User: What is the target, and where on it does the binder sit?

Advisor: It is a TubC N-terminal docking domain-containing protein from Rubrobacteraceae, possibly just one domain of it. The site combines strand, loop and helical surfaces near the start of the chain.

User: Here is the target: MNAKLLLDDLRGRGVKIETDGERLLVDAPAGVITEDLRDALIKNKTGLLKLLERERRRLEEASMRGLIIRWSEYPTWIKLHDPLTGEWHEVRASECLPGIIRTANRYYRRKDDTA

And the starting binder, a nanobody: DVQLVESGGGLVQAGGSLRVSCAASGRTSSLKTMGWFRQAPGKEREFVAAIDFVVDSTYYADSVKGRFTISRDSAKNTVYLQMNSLKPEDTAVYYCAALERWAVDDIYRPEYYDYWGQGTQVTVSS

Predicted starting complex, target first:
Amino acid sequence: MNAKLLLDDLRGRGVKIETDGERLLVDAPAGVITEDLRDALIKNKTGLLKLLERERRRLEEASMRGLIIRWSEYPTWIKLHDPLTGEWHEVRASECLPGIIRTANRYYRRKDDTA
Amino acid sequence: DVQLVESGGGLVQAGGSLRVSCAASGRTSSLKTMGWFRQAPGKEREFVAAIDFVVDSTYYADSVKGRFTISRDSAKNTVYLQMNSLKPEDTAVYYCAALERWAVDDIYRPEYYDYWGQGTQVTVSS
């Protein structure tokens, strides 16, 4: 089982998954978590912990650098503005960690012209 | 804040039955699991049973399987432990515990539970 695919599926269903470094902590709408899903989470626990920790580190690094993360005007691309260099960087969304995508989604307004 | 209050403990002869209850009050809508632990004098607190409100499943320590049943009155945020075929080895203080967050595994570990009751004494005489 690909832990990334499982994580993406769960988030698509409104499941919030976090880690305190040792446990998977899950918050979901009523009825979404079944025993089969619990078993899948247990099987993938190590992979999920690694993905969540990587995502947290990337978001912390972006925050520490002051990066601005937004959707690009080009479909399926993310734009990053590094205030230390003043440069914009564009990357394919398919190459971004989910936390980057979630950050870009938080600031989406159909048309984003801010740096 | 959540408060847990146990009741129903007492003295019973070996082979007998006893039912203990745990009533939760306060911010009870956040609770994901409630369970029972027990502690005999000089021993560590040990897992007895739990009911997981998220997946609607019950879990039992091997030493009590087939003899104890955990159940819930969802309308009252109350959990029951029906204890049958009691043995002197079941003598302990029984503690109710509750979790606010659903953790995928490790419901057996007392250090992961957020709230605890004061305990109710169960004594099984031979």
């Amino acid at each position: 089982m690909n832990a990334k695919l499982l994580l993406d599926d769960l988030r698509g269903r409104g499941v919030k998954i976090e880690t305190d470094g040792e446990r998977l902590l899950v918050d979901a709408p009523a009825g979404v978590i079944t025993e089969d899903l619990r078993d899948a989470l247990i099987k993938n626990k190590t992979g999920l912990l690694k993905l969540l920790e990587r995502e947290r580190r990337r978001l912390e690094e972006a925050s520490m650098r002051g990066l601005i993360i937004r959707w690009s005007e080009y479909p399926t691309w993310i734009k990053l503005h590094d205030p230390l260099t003043g440069e914009w960087h564009e990357v394919r969304a398919s190459e971004c960690l989910p936390g980057i995508i979630r950050t870009a989604n938080r600031y989406y307004r159909r048309k984003d012209d801010t740096a | 804040d959540v408060q847990l209050v146990e009741s129903g403990g007492g003295l019973v002869q070996a082979g007998g039955s006893l039912r203990v209850s745990c009533a939760a009050s306060g911010r009870t809508s956040s609770l994901k699991t409630m369970g029972w632990f027990r502690q005999a004098p000089g021993k560590e607190r040990e897992f007895v049973a739990a009911i997981d409100f998220v997946v609607d499943s019950t879990y039992y320590a091997d030493s009590v399987k087939g003899r104890f049943t955990i159940s819930r009155d969802s309308a009252k945020n109350t959990v029951y432990l029906q204890m049958n075929s009691l043995k002197p080895e079941d003598t302990a203080v029984y503690y109710c515990a509750a979790l606010e967050r659903w953790a995928v595994d490790d419901i057996y570990r007392p250090e992961y539970y957020d709230y605890w009751g004061q305990g109710t004494q169960v004594t099984v005489s031979s």

How should I read the results?

Advisor: All structures and outcomes are computed, from comparisons of modelled interfaces, and none is measured. Numbering runs sequentially along each chain, without an antibody scheme. The starting nanobody, our initial working design, has no reliably predicted placement on the target.

User: How would binding shift if the binder took on A to S at position 103, in CDR3?

Advisor: It would probably strengthen. The binder now settles into a defined position, with S103 hydrogen bonding to the backbone of target L24. Serine's hydroxyl, which alanine lacks, may help locate the loop against that strand. This becomes the working design.

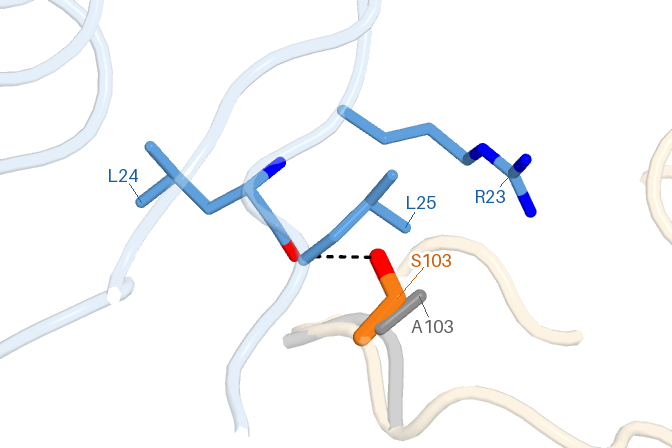
A to S at 103 beside target R23, L24 and L25, with the old side chain gray, the new one orange and target residues blue. In every panel, a dashed line is a polar contact in that particular model; the description keeps to bonds found in a majority of the models.

User: Does S to T at position 57, in CDR2, make the binder less effective?

Advisor: No, it is predicted to be about equally effective. Serine only grazes target E35, and threonine grazes E35 and R38, so the extra methyl seems to add little. The working design keeps serine.

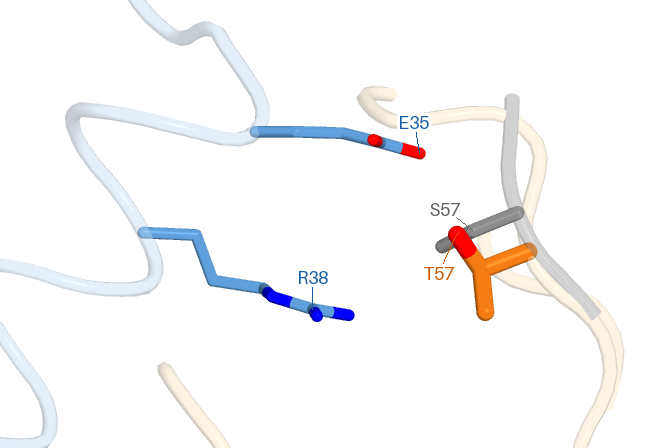
S to T at 57, with target E35 and R38.

User: Where does a candidate with I to E at position 107, in CDR3, land against the working design?

Advisor: Above it, in the predictions. Isoleucine has no consistent partner, whereas glutamate forms a salt bridge with target R38, a likely source of the gain. The loop also rearranges. Binder S103 trades its L24 hydrogen bond for contact with target R23, binder V104 gains backbone hydrogen bonds to target L24 and K45, and binder D105 loses its K45 salt bridge. E107 is carried forward.

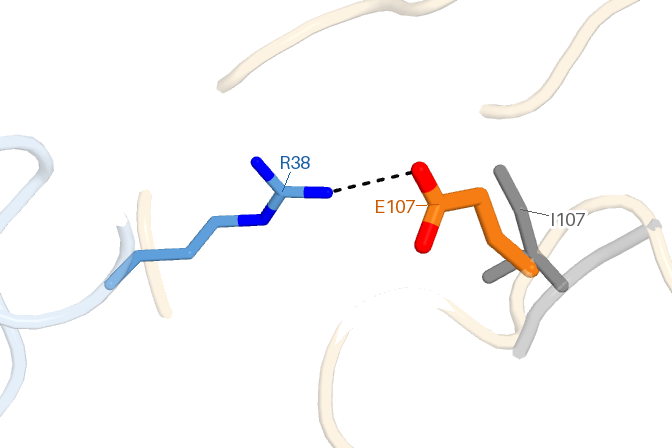
I to E at 107, with target R38.

User: Would binding suffer with V to I at 54, S to V at 57, W to R at 102 and S to G at 103?

Advisor: Yes, badly, by prediction. No dependable placement remains. In the working design, binder V54 touches target I33, S57 hydrogen bonds to E35 and S103 meets R23. Binder W102 pairs backbones with target V26 and lies against V26, I33, R38 and L41. Arginine seems ill suited to that largely hydrophobic patch, but the changes cannot be judged separately.

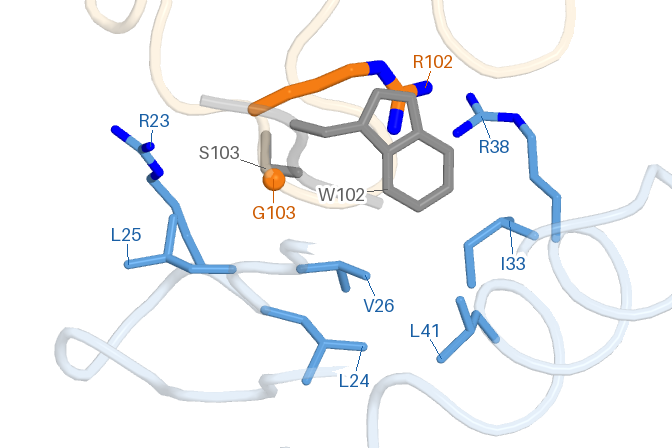
W to R at 102 and S to G at 103, with target R23 to V26, I33, R38 and L41.

User: Is returning S to A at position 103 an improvement or a regression?

Advisor: A large predicted regression. Alanine still touches target R23, and binder V55, V104 and D105 gain contacts, but binder E107 loses its salt bridge to target R38 and S57 its hydrogen bond to E35. Serine may help hold the loop's shape, though its own contacts do not explain so large an effect. S103 stays.

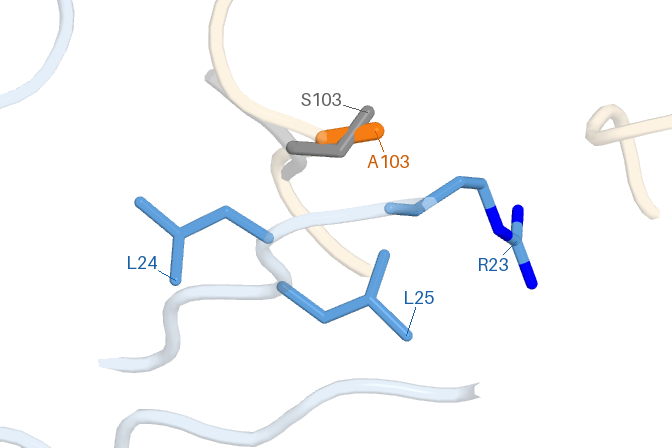
S to A at 103, with target R23, L24 and L25.

User: Which direction does binding move with W to M at 102, S to M at 103, E to D at 107 and Y to Q at 112?

Advisor: Sharply downward in the model, which cannot place this candidate with confidence. The changes remove the broad ring of binder W102, enlarge S103, shorten the acid reaching target R38, and replace binder Y112, which hydrogen bonds to target E22 and rests against R23. Any of these could contribute.

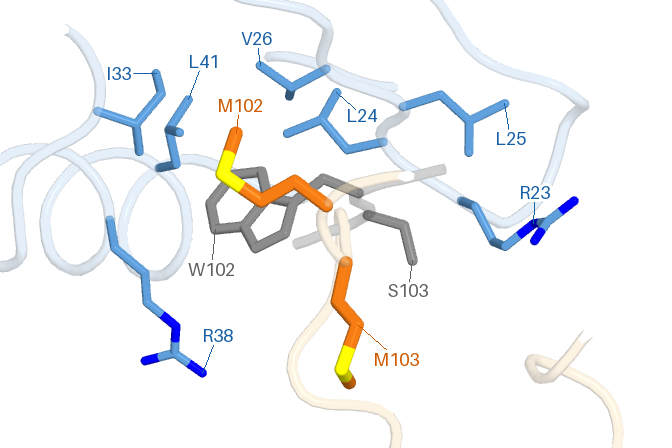
W to M at 102 and S to M at 103, overlaid on the earlier design's pose, with target R23 to V26, I33, R38 and L41.

User: How would binding shift with V to P at 55, S to I at 57, R to V at 101 and Y to A at 112?

Advisor: It would probably not shift much. Binder V55 lies against target I33 and R38, whereas proline just brushes I33. Binder I57 swaps the E35 hydrogen bond for contact with R38. V101 keeps arginine's contact with target L25 and adds D27, while A112 gives up tyrosine's contacts for a backbone hydrogen bond to R23.

Elsewhere, binder V54, Y59 and W102 lose some packing, but binder K32 and D52 form salt bridges with target D27 and R38, respectively. Gains and losses may cancel, and the working design stands.

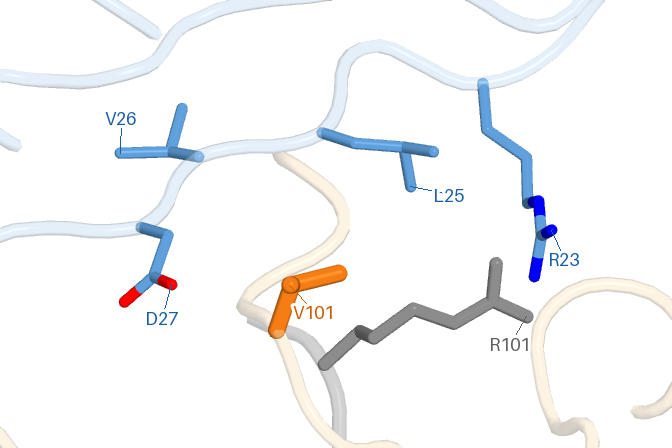
R to V at 101, with target R23, L25, V26 and D27.

User: Do S to N at 57, V to Q at 104, E to Y at 107 and Y to R at 112 make the binder less effective?

Advisor: Yes, far less, according to the model, which finds no convincing arrangement. Binder V104 normally nestles among target L24, L41 and I42, an unpromising place for polar glutamine. Tyrosine at 107 cannot form the R38 salt bridge, and the hydrogen-bonding side chains at 57 and 112 change too, so no single cause stands out.

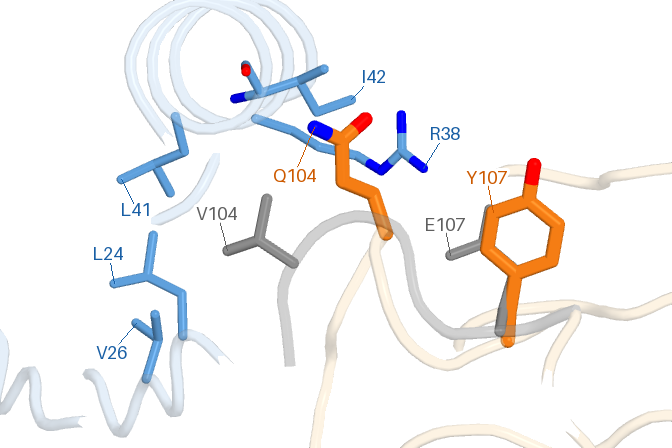
V to Q at 104 and E to Y at 107, overlaid on the earlier design's pose, with target L24, V26, R38, L41 and I42.

User: Where does a candidate with V to R at 55, R to L at 101, D to M at 105 and D to W at 106 land?

Advisor: Far below the working design, with no trustworthy predicted placement. The original binder residues meet target I33 and R38 from 55, L25 from 101, I42 from 105 and K45, through a salt bridge, from 106. A positive charge near R38 or added bulk in CDR3 could be responsible, but neither is isolated.

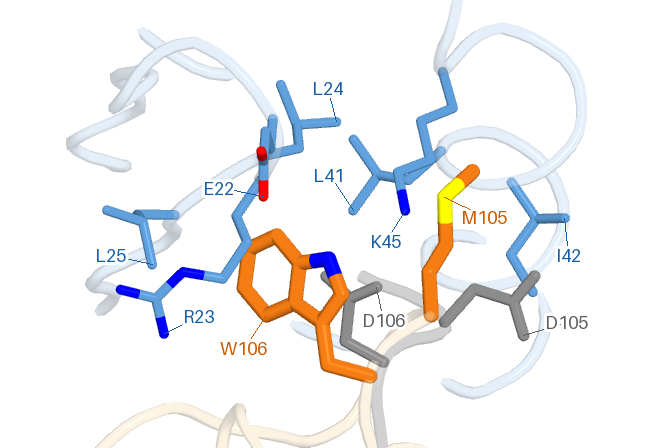
D to M at 105 and D to W at 106, overlaid on the earlier design's pose, with target E22 to L25, L41, I42 and K45.

User: If V to I at position 104 were made, would binding suffer?

Advisor: Yes, it is expected to. Isoleucine keeps valine's contacts and also reaches target V26, and binder D52 gains a salt bridge with target R38. However, binder W102 loses contact with target L41. The extra carbon may crowd a hydrophobic patch that the two side chains share.

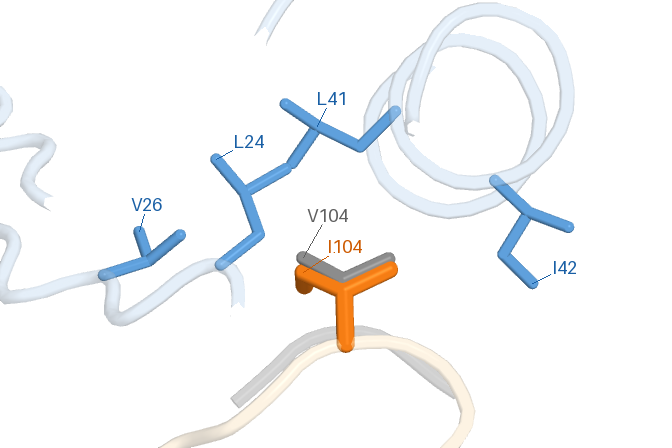
V to I at 104, with target L24, V26, L41 and I42.

User: Is S to A at position 57 an improvement or a regression?

Advisor: Neither; it is predicted to perform on par. The hydrogen bond to target E35 dwindles to a faint touch, which suggests that this bond contributes little. Serine remains.

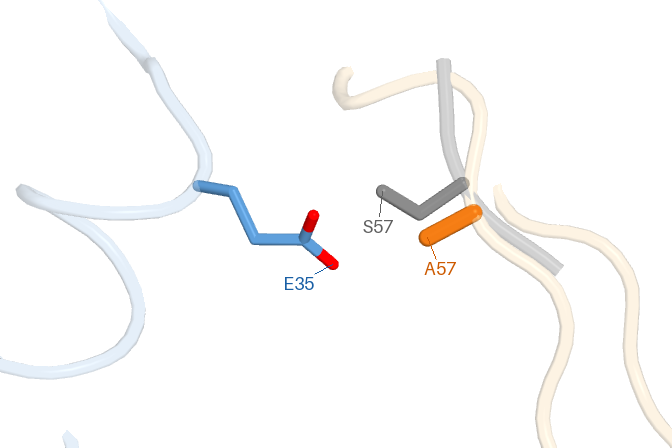
S to A at 57, with target E35.

User: Which direction does binding move with S to Q at 57, Y to R at 59, D to S at 105 and Y to R at 112?

Advisor: Steeply downward in the predictions, leaving the binder without a credible position. Binder Y59 normally hydrogen bonds to and lies along target R38, and Y112 sits against target R23. Both changes therefore put arginine near arginine. Repulsion is plausible, although the residues contacting target E35 and I42 change as well.

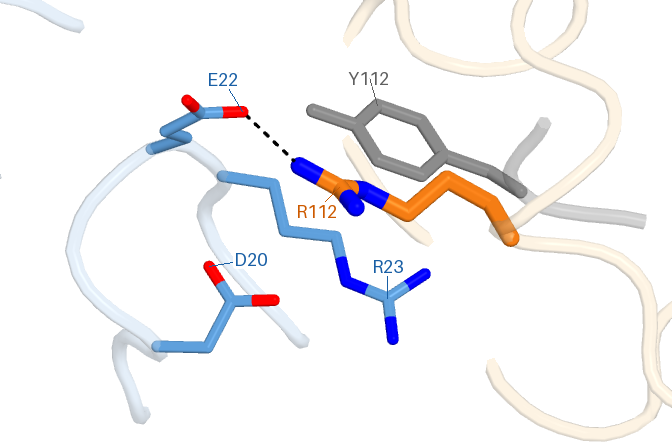
Y to R at 112, with target D20, E22 and R23.

User: How would binding shift with R to L at position 101 alone?

Advisor: It would likely weaken. Arginine rests against target L25, while leucine only skims L25 and D27. Valine keeps the L25 contact in the earlier combined candidate that is on par, so fit against this strand may matter more than charge.

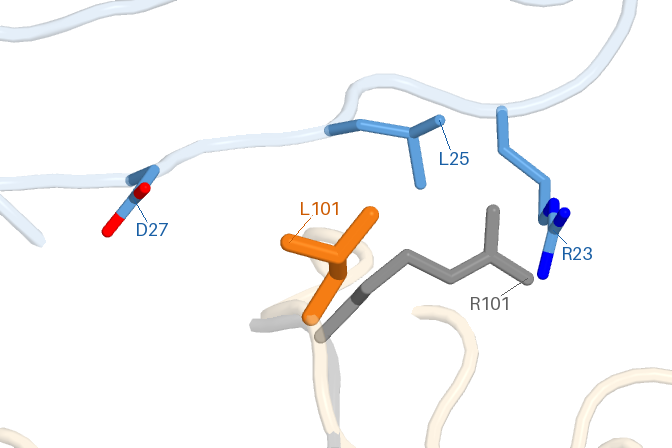
R to L at 101, with target R23, L25 and D27.

User: Does D to Y at position 106 make the binder less effective?

Advisor: Yes, less effective by prediction. Tyrosine gives up the salt bridge with target K45 and hardly reaches R38. Binder D105 takes over that bridge and V104 gains a backbone hydrogen bond to R38, but binder Y59, W102 and S103 lose packing against target R38, L41 and R23, respectively. The large ring may unsettle the interface.

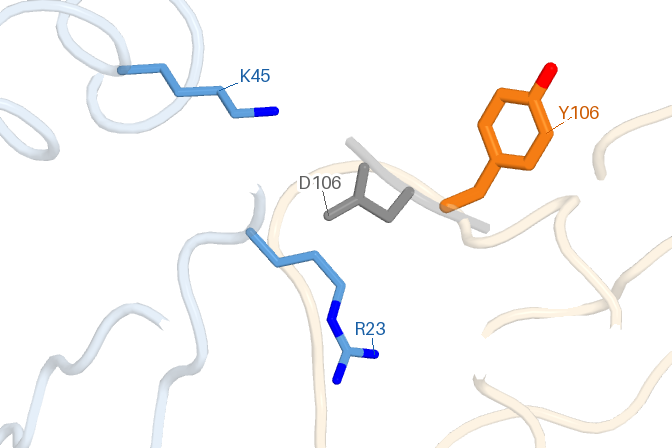
D to Y at 106, with target R23 and K45.

User: Where does S to D at position 57 land against the working design?

Advisor: About on par in the model. Aspartate replaces the hydrogen bond with a negative charge near target E35, also negative, at no evident cost. This position appears tolerant, and the working design is unchanged.

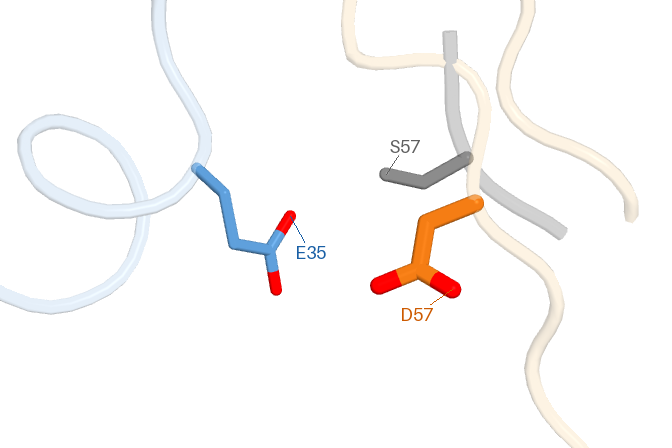
S to D at 57, with target E35.

User: If V to Y at position 104 were made, would binding suffer?

Advisor: Yes, severely, the model suggests, and it no longer docks the binder reliably. Valine fits among target L24, L41 and I42, with its backbone bonded to L24 and K45. As isoleucine also fares worse here, the space is probably too tight for a ring.

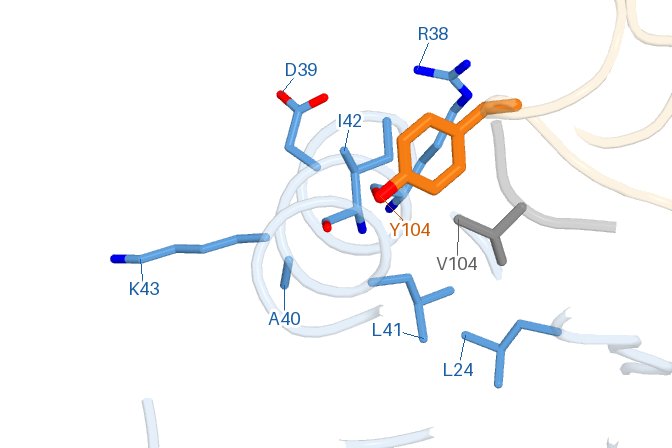
V to Y at 104, overlaid on the earlier design's pose, with target L24 and R38 to K43.

User: Is D to T at position 106 an improvement or a regression?

Advisor: A predicted improvement. Threonine drops the salt bridge with target K45 and settles against R23. Binder S103 leaves R23 and regains its hydrogen bond to the L24 backbone, while binder V104 loses its L24 contacts and meets R38. The bridge at 106 thus seems dispensable, and a compact side chain may seat the loop better than tyrosine does. T106 joins the working design.

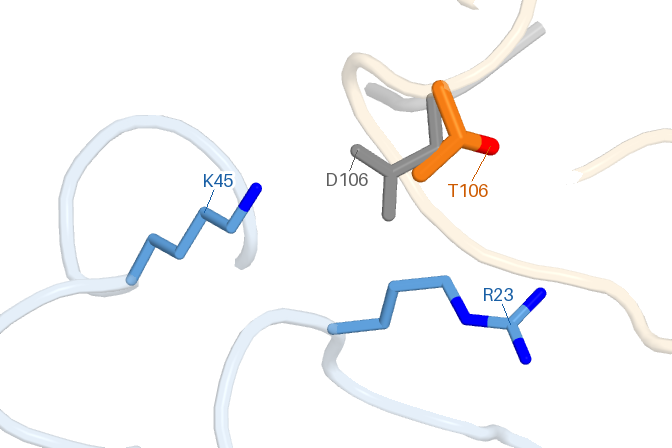
D to T at 106, with target R23 and K45.

User: Which direction does binding move with T to V at 33, E to K at 100, R to I at 109 and E to K at 111?

Advisor: Upward, in the predictions. Binder K111 forms a salt bridge with target E22, where glutamate has no steady partner. Binder 109 loses a glancing contact with E22, and neither 33, in CDR1, nor 100 contacts the target consistently before or after. The new charge pair is an appealing explanation, but it is not tested alone. All these changes are kept.

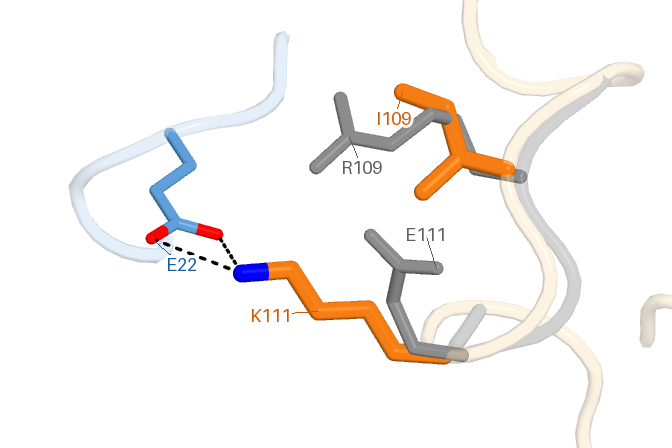
E to K at 111 and R to I at 109, with target E22.

User: Which design is best overall?

Advisor: That last candidate, which has a confidently modelled interface and is predicted to bind far better than the start. It carries V33, K100, S103, T106, E107, I109 and K111.

Its sequence is: DVQLVESGGGLVQAGGSLRVSCAASGRTSSLKVMGWFRQAPGKEREFVAAIDFVVDSTYYADSVKGRFTISRDSAKNTVYLQMNSLKPEDTAVYYCAALKRWSVDTEYIPKYYDYWGQGTQVTVSS

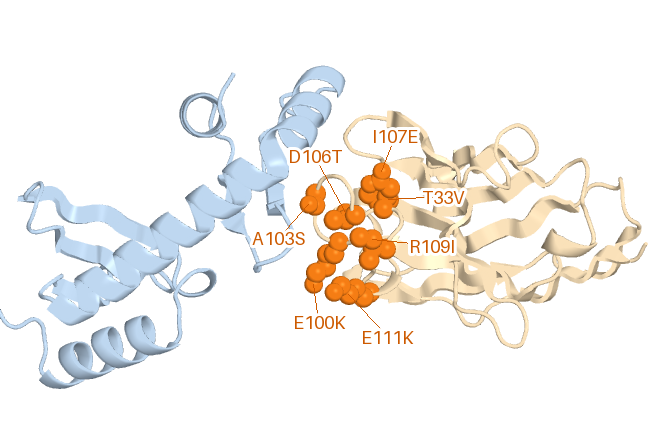
The final complex, with the target pale blue, the binder pale orange and side chains that differ from the start as orange spheres.

User: So what does this target want from a binder?

Advisor: The predictions favor a CDR3 that covers the hydrophobic patch between strand and helix. Binder W102 spreads over target V26, I33, R38 and L41, though it is never changed alone. Beside it, the model prefers serine at 103 for the L24 backbone, valine at 104 against L41 and I42, and compact threonine at 106 against R23.

Around that core, the favored design matches charges: binder E107 with target R38, K111 with E22, and R101 with E18 while also lying against L25. Binder Y59 and Y112 hydrogen bond to target R38 and E22, respectively, and V54 and V55 cover I33. Position 57 accepts varied small side chains.

The predictions argue against alanine at 103, enlarging 104, tyrosine at 106 and leucine at 101. More tentatively, since the evidence comes from combined changes, they discourage replacing W102 or putting arginine near the target's R23 and R38.